# Reading a minibinder's interface, swap by swap

The target is a peptidase inhibitor family I36 protein from Lysobacter.

Target sequence: MKGYFTLVLAAGLGLAALPSAAQDCTVYQHRDYQGAHWGLGAGERLAGLRDPGINQTCSHSDCQIHWKADWNDQISSFRVRSGCTVTLSEHIDGSRIPPRGYGAHFRSNKSYRYVGSRWNDKASLVECACRN

Starting minibinder: DERDRMRNPSPRQQRALRRLAPRVEREYRARGIALRFSGPLNAERLGLLAIYLYDYFPEAREAVRRIFAQ

Co-folded model of the target and the binder:
């Protein structure tokens, strides 16, 4: 069951208001899944565009610019749902829409409480992919 | 540098950027890309938009440059 919530308000209970639908991959600013976070669904990307300090998200060719502080070089931990894979990329080719990662990559199908000193606060692009 | 000047557009530059934004959206839509700018484009966001277009949208770069050259 993919992690969407369809709220059944007739029952009068129980779903906390959630800020976003997608939780197949979740990135965190601090170790141990702490701090600000961003959820991604399968096929989604999050690019931190350091200058001017914005974020871009894309699902296929549907992209959105977010004016809040960027996620460039901010990731310390992440969660990955079973059947999904996170890919972190060191650098970003922002001349493409959707943007493309280059440089070193960190790829994992399991959650990391800490990405290690080499990767701490280094990723500019996150991609989430899930098998059906 | 040019990007620092773009962060604080004058009222005239803001008006020009507001006219440019829908043209950029049309260009992407013609390519099959639904690019959205979340929320209203206040002065601060227009500055960020200008830098984004200058750095990442080659077809708009010259238009942005002309807005800030005046």
């Amino acid at each position: 069951m993919k992690g969407y919530f369809t709220l059944v308000l007739a029952a009068g209970l129980g779903l906390a208001a959630l800020p976003s639908a997608a939780q197949d991959c979740t990135v965190y600013q601090h170790r141990d899944y702490q701090g600000a976070h961003w959820g991604l669904g399968a096929g989604e990307r999050l690019a931190g565009l350091r200058d001017p300090g914005i974020n871009q998200t894309c699902s296929h060719s549907d992209c959105q610019i977010h004016w809040k502080a960027d996620w460039n070089d901010q990731i310390s931990s992440f969660r990955v749902r079973s059947g999904c894979t996170v890919t972190l990329s060191e650098h970003i080719d922002g001349s493409r829409i959707p943007p493309r990662g280059y440089g070193a990559h960190f790829r994992s199908n399991k959650s990391y409480r800490y990405v290690g000193s080499r990767w701490n606060d280094k990723a500019s692009l996150v991609e989430c992919a899930c098998r059906n | 540098d040019e990007r620092d000047r773009m962060r604080n557009p004058s009222p005239r530059q803001q008006r020009a950027l507001r006219r440019l934004a829908p043209r950029v959206e049309r260009e992407y839509r013609a390519r099959g890309i639904a690019l959205r700018f979340s929320g209203p484009l206040n002065a601060e966001r227009l500055g960020l938009l200008a830098i984004y277009l200058y750095d990442y949208f080659p077809e708009a770069r010259e238009a942005v440059r002309r807005i800030f050259a005046q």

All structures and binding outcomes here are computational predictions, and none has been measured.

## The binder's strand and third helix

Q: In the first trial, binder R45, on helix 3, rests against target W67. Does R45S help or hurt?

A: It is predicted to hurt, so the starting design remains the parent sequence, the best so far and the basis for the next swap. The variant has no reliably modelled binding position. Arginine's long side chain can lie across a tryptophan ring, and serine is probably too short to do so.

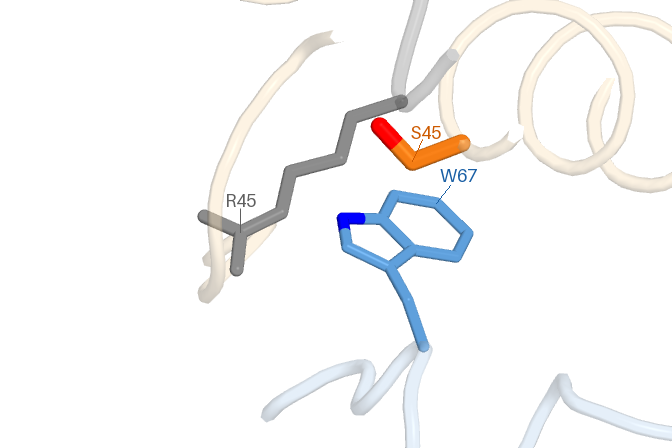
R45S beside target W67, with the old side chain in gray, the new one in orange and the target in blue. Dashes in these pictures mark polar contacts in a single prediction; the description keeps to bonds found in a majority of the models.

Q: Binder R36 sits in the strand, its backbone hydrogen-bonded to the backbone of target C63 and I65. How would R36M change the interaction?

A: It would weaken it, according to the prediction, and the binder's placement becomes uncertain. Methionine offers the same backbone groups, so those bonds alone do not explain the loss.

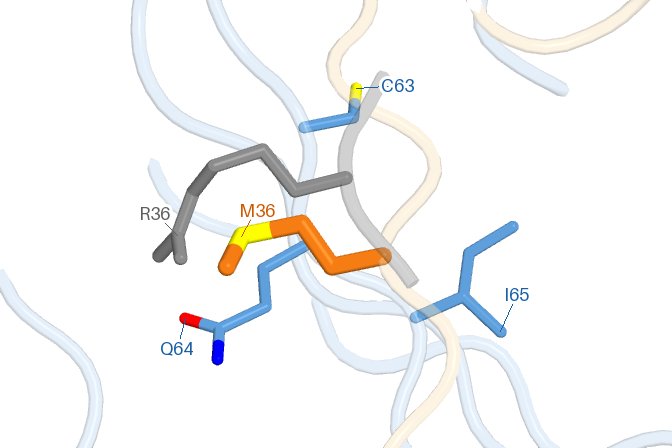
R36M with target C63, Q64 and I65.

Q: Binder L49, on helix 3, leans on target W67. Does L49K weaken or strengthen the binder's grip?

A: It greatly weakens the predicted grip, and no convincing complex emerges. Lysine likely brings a charge into a spot where the ring needs a nonpolar neighbor.

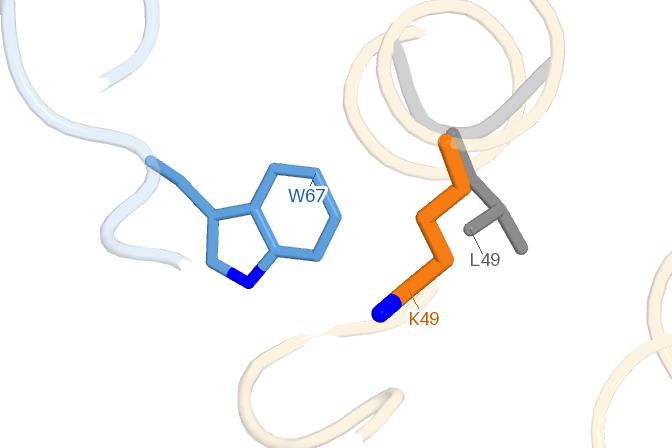
L49K near target W67, overlaid on the parent's pose.

Q: Would R36Q, at the binder position whose backbone pairs with target C63 and I65, be a step backward?

A: Yes, predicted binding worsens, and the binder finds no settled position. Polar glutamine falls short just as greasy methionine does, which suggests that arginine's charge or reach contributes something.

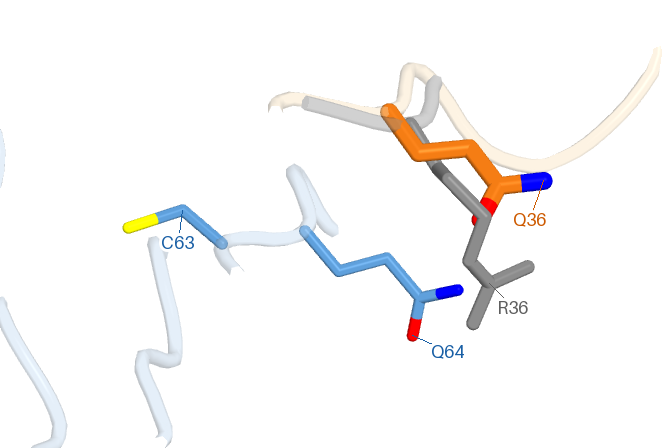
R36Q with target C63 and Q64.

Q: Binder A34 pairs with the backbone of target S61 and C63 and touches D62, while binder R45 lies against target W67. Do A34K and R45W together help or hurt?

A: They hurt in the prediction, leaving the bound arrangement unclear. Lysine may disturb the strand pairing, or the new tryptophan may fit poorly against the target's own. This trial cannot separate the two.

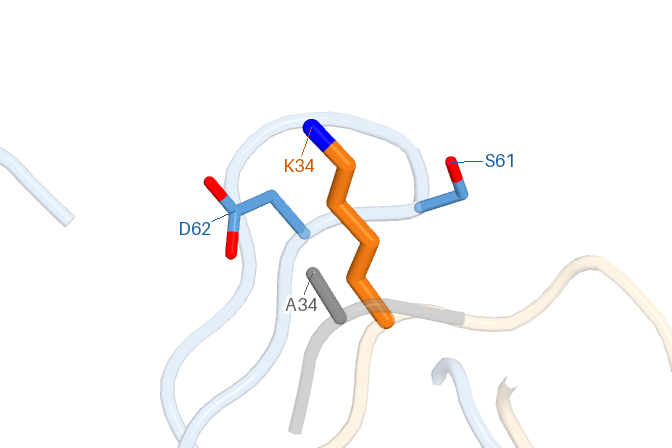
A34K with target S61 and D62.

Q: On helix 3, binder Y52 nestles against target L49, I54 and I65 and hydrogen-bonds to Q56. Binder D55 sits near the like charge of target D51. How would Y52V with D55Q change the interaction?

A: It would be expected to weaken it sharply, and no dependable complex is modelled. Removing a repulsion ought to be harmless, so the loss of the large ring is the likelier cause, though neither swap is tested alone.

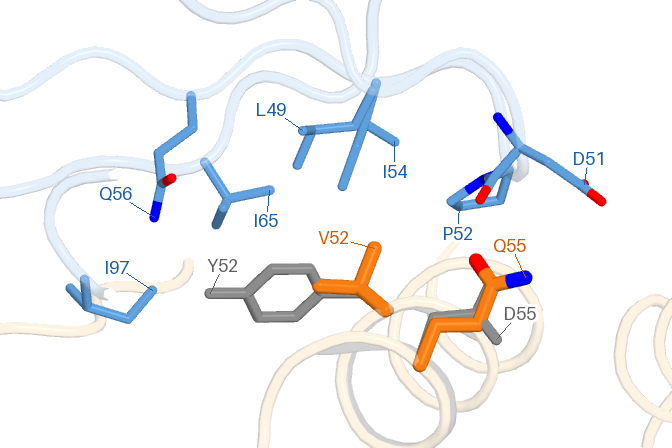
Y52V and D55Q overlaid on the parent's pose, with target L49, D51, I54, Q56 and I65.

Q: Binder L35 reaches from the strand to target C63 and I65. Does L35D loosen or tighten the grip?

A: It loosens the computed grip severely, with no clear docking position left. Aspartate is costly to bury against nonpolar side chains and is a poor strand former, and either could account for this.

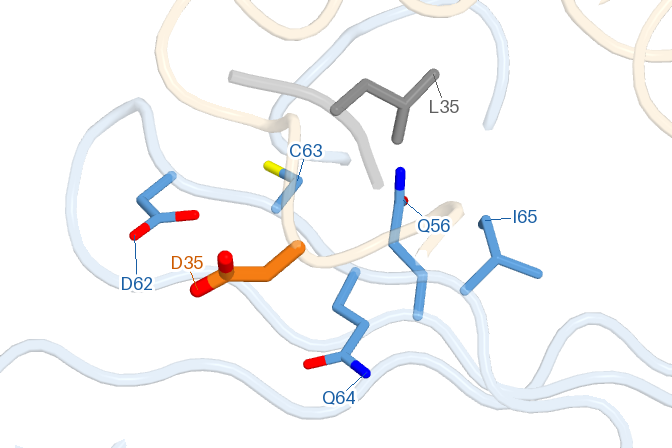
L35D overlaid on the parent's pose, with target Q56 and D62 through I65.

## The loops flanking the strand, and the helix alongside

Q: Binder G32, in the loop before the strand, only grazes target S61. Would G32S be a step backward?

A: No, predicted binding more or less stands still, and the swap is not kept. Serine also just brushes S61, while binder F57 gains a contact with target I97. This peripheral position seems to accept a small side chain without profiting from it.

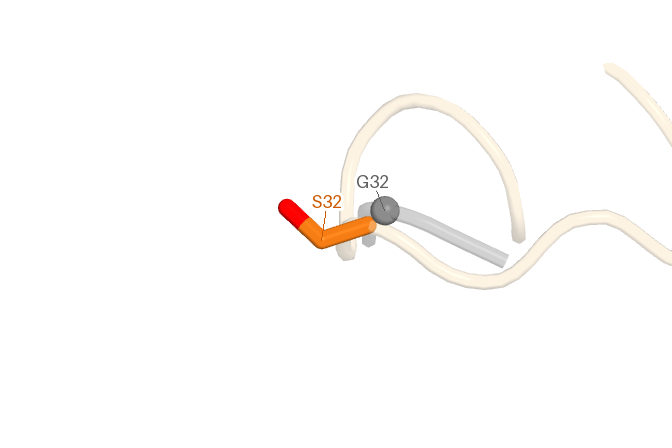
G32S, with no target residue near enough to draw.

Q: Binder L48, on helix 3, touches target P52, I54 and W67. Does L48I help or hurt?

A: Neither, by the prediction, so the parent sequence stays. Isoleucine keeps P52 and W67 but lets go of I54, suggesting that this position does not need to reach I54.

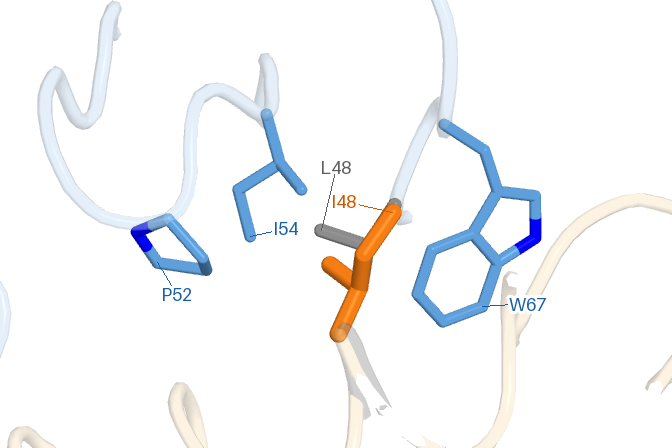
L48I with target P52, I54 and W67.

Q: Binder G32 skims target S61. Binder S38, just past the strand, touches target Q64 and hydrogen-bonds to W67 and to the backbone of I65. How would G32A with S38R change the interaction?

A: It would weaken it greatly in the model, which cannot place the binder with confidence. Since position 32 tolerates serine, suspicion falls on a bulky arginine in the close quarters of position 38, although the pair leaves that unproven.

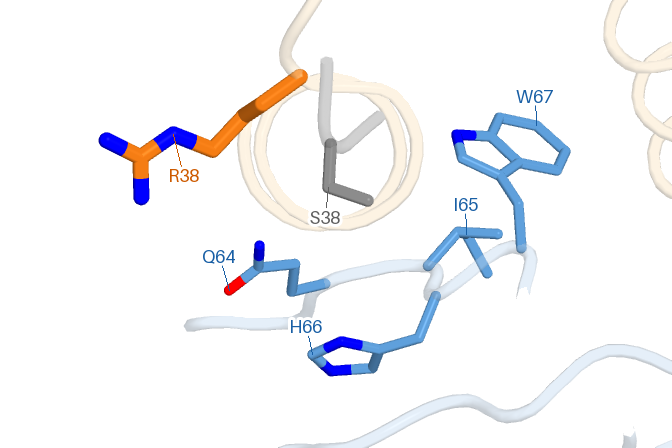
S38R overlaid on the parent's pose, with target Q64, I65, H66 and W67.

Q: Binder L35 contacts target C63 and I65, and binder Y56, on helix 3, lies against target L49 and G94. Do L35D and Y56N weaken or strengthen the grip?

A: They weaken the predicted grip a great deal, and no trustworthy complex results. L35D already does severe damage alone, so this trial says little about Y56N.

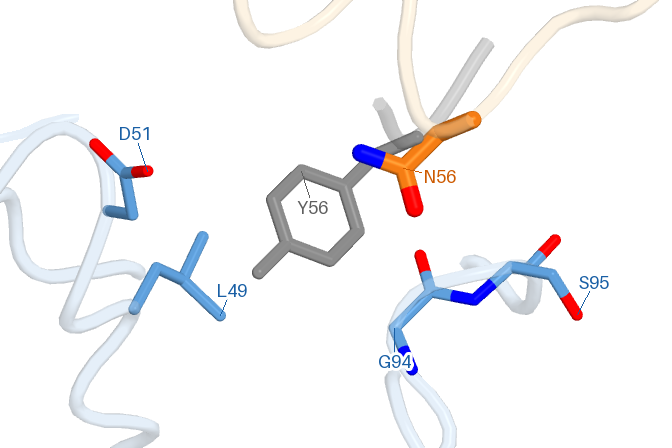
Y56N overlaid on the parent's pose, with target L49, D51, G94 and S95.

Q: Binder I33, in the loop before the strand, rests on target I97. Binder F57, in the loop after helix 3, has no consistent target contact. Would I33R with F57V be a step backward?

A: No, it is a large predicted step forward, and both swaps enter the parent sequence. R33 hydrogen-bonds to the backbone of target I97, which V57 only brushes. Binder A34 trades its backbone bond with target S61 for one with D62. Arginine may suit this edge because it can reach exposed backbone in a target loop, and the smaller valine may make room, but the credit belongs to the pair.

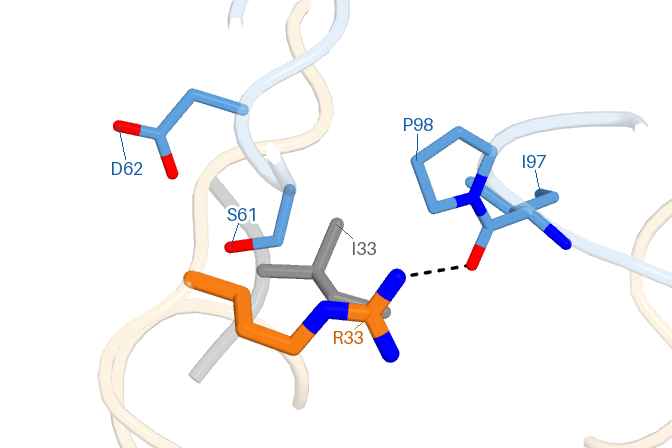
I33R with target S61, D62, I97 and P98.

## The target's strand surface

Q: Binder Y52 lies against target L49, I54 and I65 and hydrogen-bonds to Q56. Does Y52H help or hurt?

A: It is predicted to hurt badly relative to the new parent sequence, and the binder loses its well-defined position. Histidine is aromatic but shorter and more polar, so it probably cannot both cover the nonpolar patch and reach Q56.

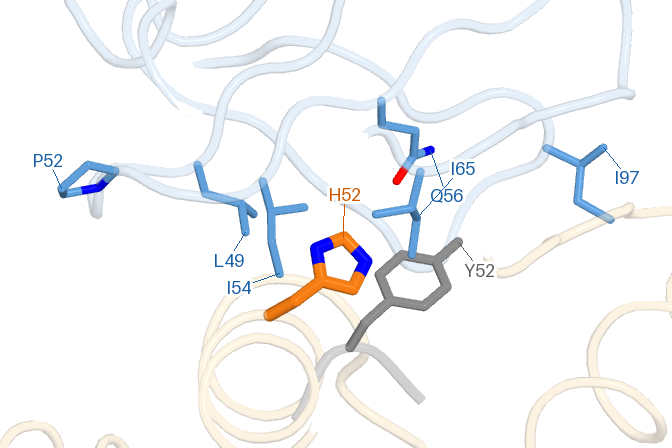
Y52H with target L49, I54, Q56 and I65.

Q: Binder R36 pairs with the backbone of target C63 and I65, and binder L49 touches target W67. Do R36H and L49V together change the interaction?

A: Yes, they weaken the modelled interaction greatly. H36 keeps the pairing and touches target Q64, and V49 still meets W67. Binder S38 now hydrogen-bonds to target Q64 instead of packing against it, and binder L35 loses target C63. Looser packing may contribute, but these modest shifts do not fully explain so large a drop.

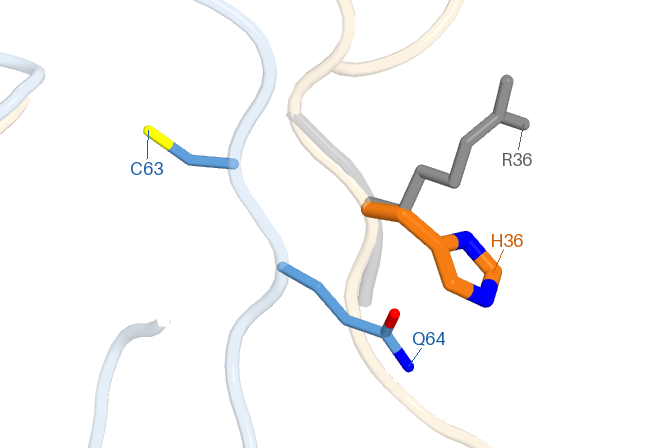
R36H with target C63 and Q64.

## The target loop at D51 and P52

Q: Binder R7, on helix 1, forms a salt bridge with target D51, and both touches target P52 and hydrogen-bonds to its backbone. Binder L49 sits against target W67. Does R7E with L49V weaken or strengthen the grip?

A: It weakens the predicted grip by a wide margin. E7 makes no lasting contact, while V49 stays on W67. Binder R3 loses its own salt bridge to target D51, binder D55 is no longer near that residue, and binder L35 loses target C63. New contacts from binder S38, I51 and Y56, to target Q64, R50 and L49 respectively, do not compensate. Glutamate plausibly repels D51, but L49V is shared with the previous trial and could cause much of the damage.

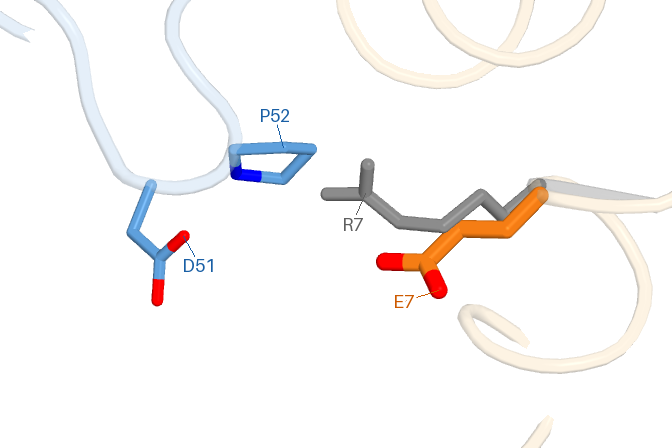
R7E with target D51 and P52.

Q: Binder L48 still touches target P52, I54 and W67. Would L48A be a step backward?

A: No, it is a step forward in predicted binding, and L48A joins the parent sequence. Alanine keeps P52 and W67 and gives up I54. Isoleucine does the same in the earlier parent without any gain, so the contacts alone do not explain the improvement. Perhaps less bulk lets the helix settle more comfortably, and alanine also favors helices more than isoleucine does.

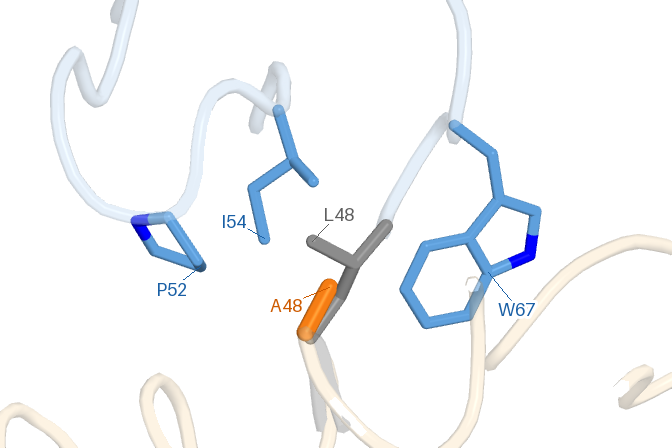
L48A with target P52, I54 and W67.

Q: Binder I51, on helix 3, sits against target D51 and P52. Does I51R help or hurt?

A: It hurts predicted binding severely, even though R51 forms a salt bridge with D51 and still touches P52. The contacts give no clear reason. With binder R3 and R7 already near that aspartate, another arginine may crowd positive charge together while replacing a compact nonpolar contact.

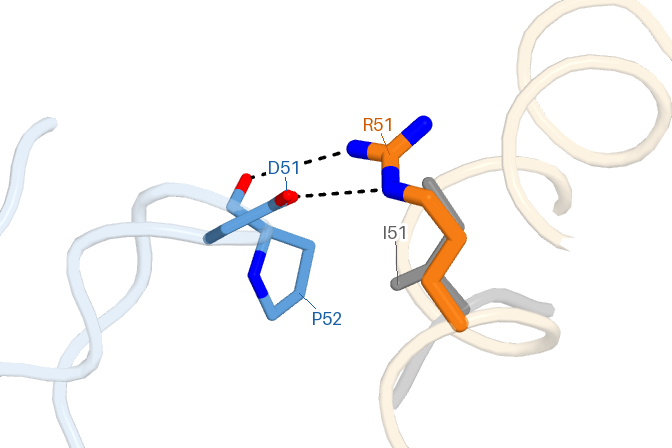
I51R with target D51 and P52.

## Around target I65

Q: Binder S38 touches target Q64. Its backbone and side chain hydrogen-bond to the backbone of target I65, and its backbone also bonds to W67. How would S38P change the interaction?

A: It would strengthen it, by the prediction, and S38P is carried forward. Proline lies against Q64 and I65 and keeps the bond to W67. Having neither an amide hydrogen nor a hydroxyl, it gives up the bonds to I65, and binder F37 and A48 also lose touch with target W67. Its ring may repay those losses by adding packing and holding the loop in a shape suited to binding.

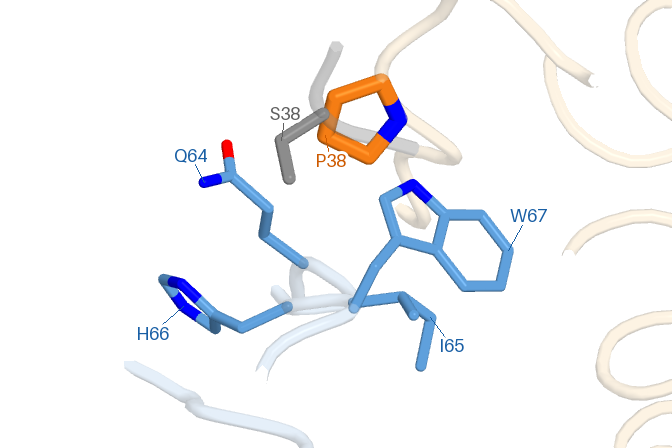
S38P with target Q64, I65, H66 and W67.

Q: Binder Y52 now contacts target L49, I54, Q56 and I65, still hydrogen-bonding to Q56. Does Y52R weaken or strengthen the grip?

A: It weakens the computed grip drastically, leaving no credible bound arrangement. Arginine has length and can form hydrogen bonds, but like histidine and valine it lacks tyrosine's broad, mostly nonpolar ring, which this patch appears to need.

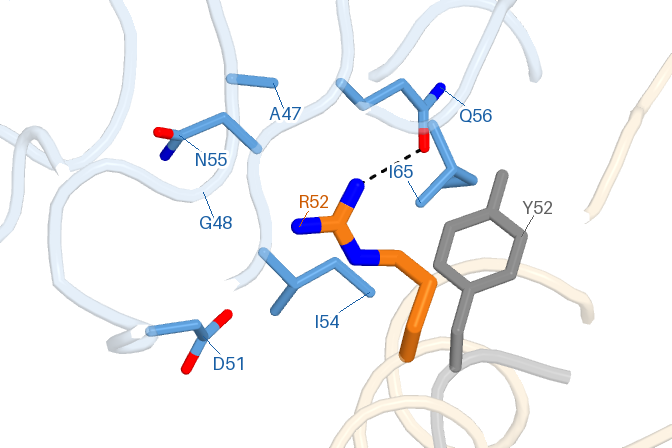
Y52R with target D51, I54, Q56 and I65.

## What this target wants from a binder

The best design overall carries I33R, S38P, L48A and F57V. It is predicted to bind far better than the start, with a confidently modelled interface.

Final sequence: DERDRMRNPSPRQQRALRRLAPRVEREYRARGRALRFPGPLNAERLGALAIYLYDYVPEAREAVRRIFAQ

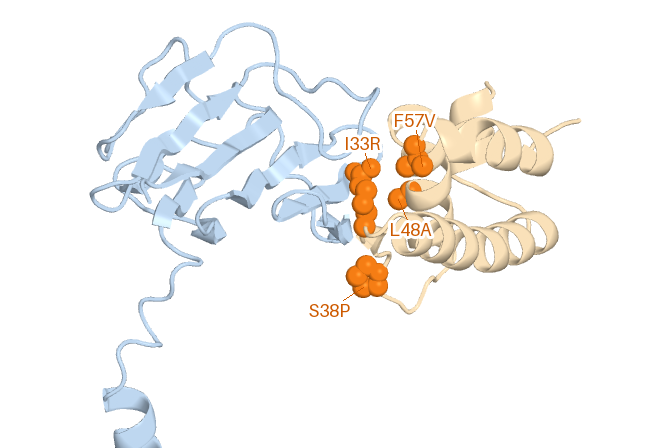
The final complex, with the target in pale blue, the binder in pale orange and side chains that differ from the start as orange spheres.

The predictions favor a binder strand, at positions 34 to 36, that pairs with the backbone of target C63 and I65, with nonpolar packing beside it. Binder position 35 does far better with leucine than aspartate, and position 36 prefers arginine to methionine or glutamine. On helix 3, they favor tyrosine at 52 over the target's L49, I54 and I65 patch, with leucine at 49 and a long arginine at 45 against target W67.

Around that core, they favor proline at binder position 38, a small alanine at 48, and arginine at 33 together with valine at 57. Binder R3 and R7 supply salt bridges to target D51, and binder Y56 covers target L49 and G94, though no trial isolates their worth.

The models argue against putting charge at binder positions 35, 49, 51 or 52, even where a salt bridge is on offer, and against shrinking Y52. Binder swaps R7E, S38R and L49V also deserve caution, although each appears only in combination with another.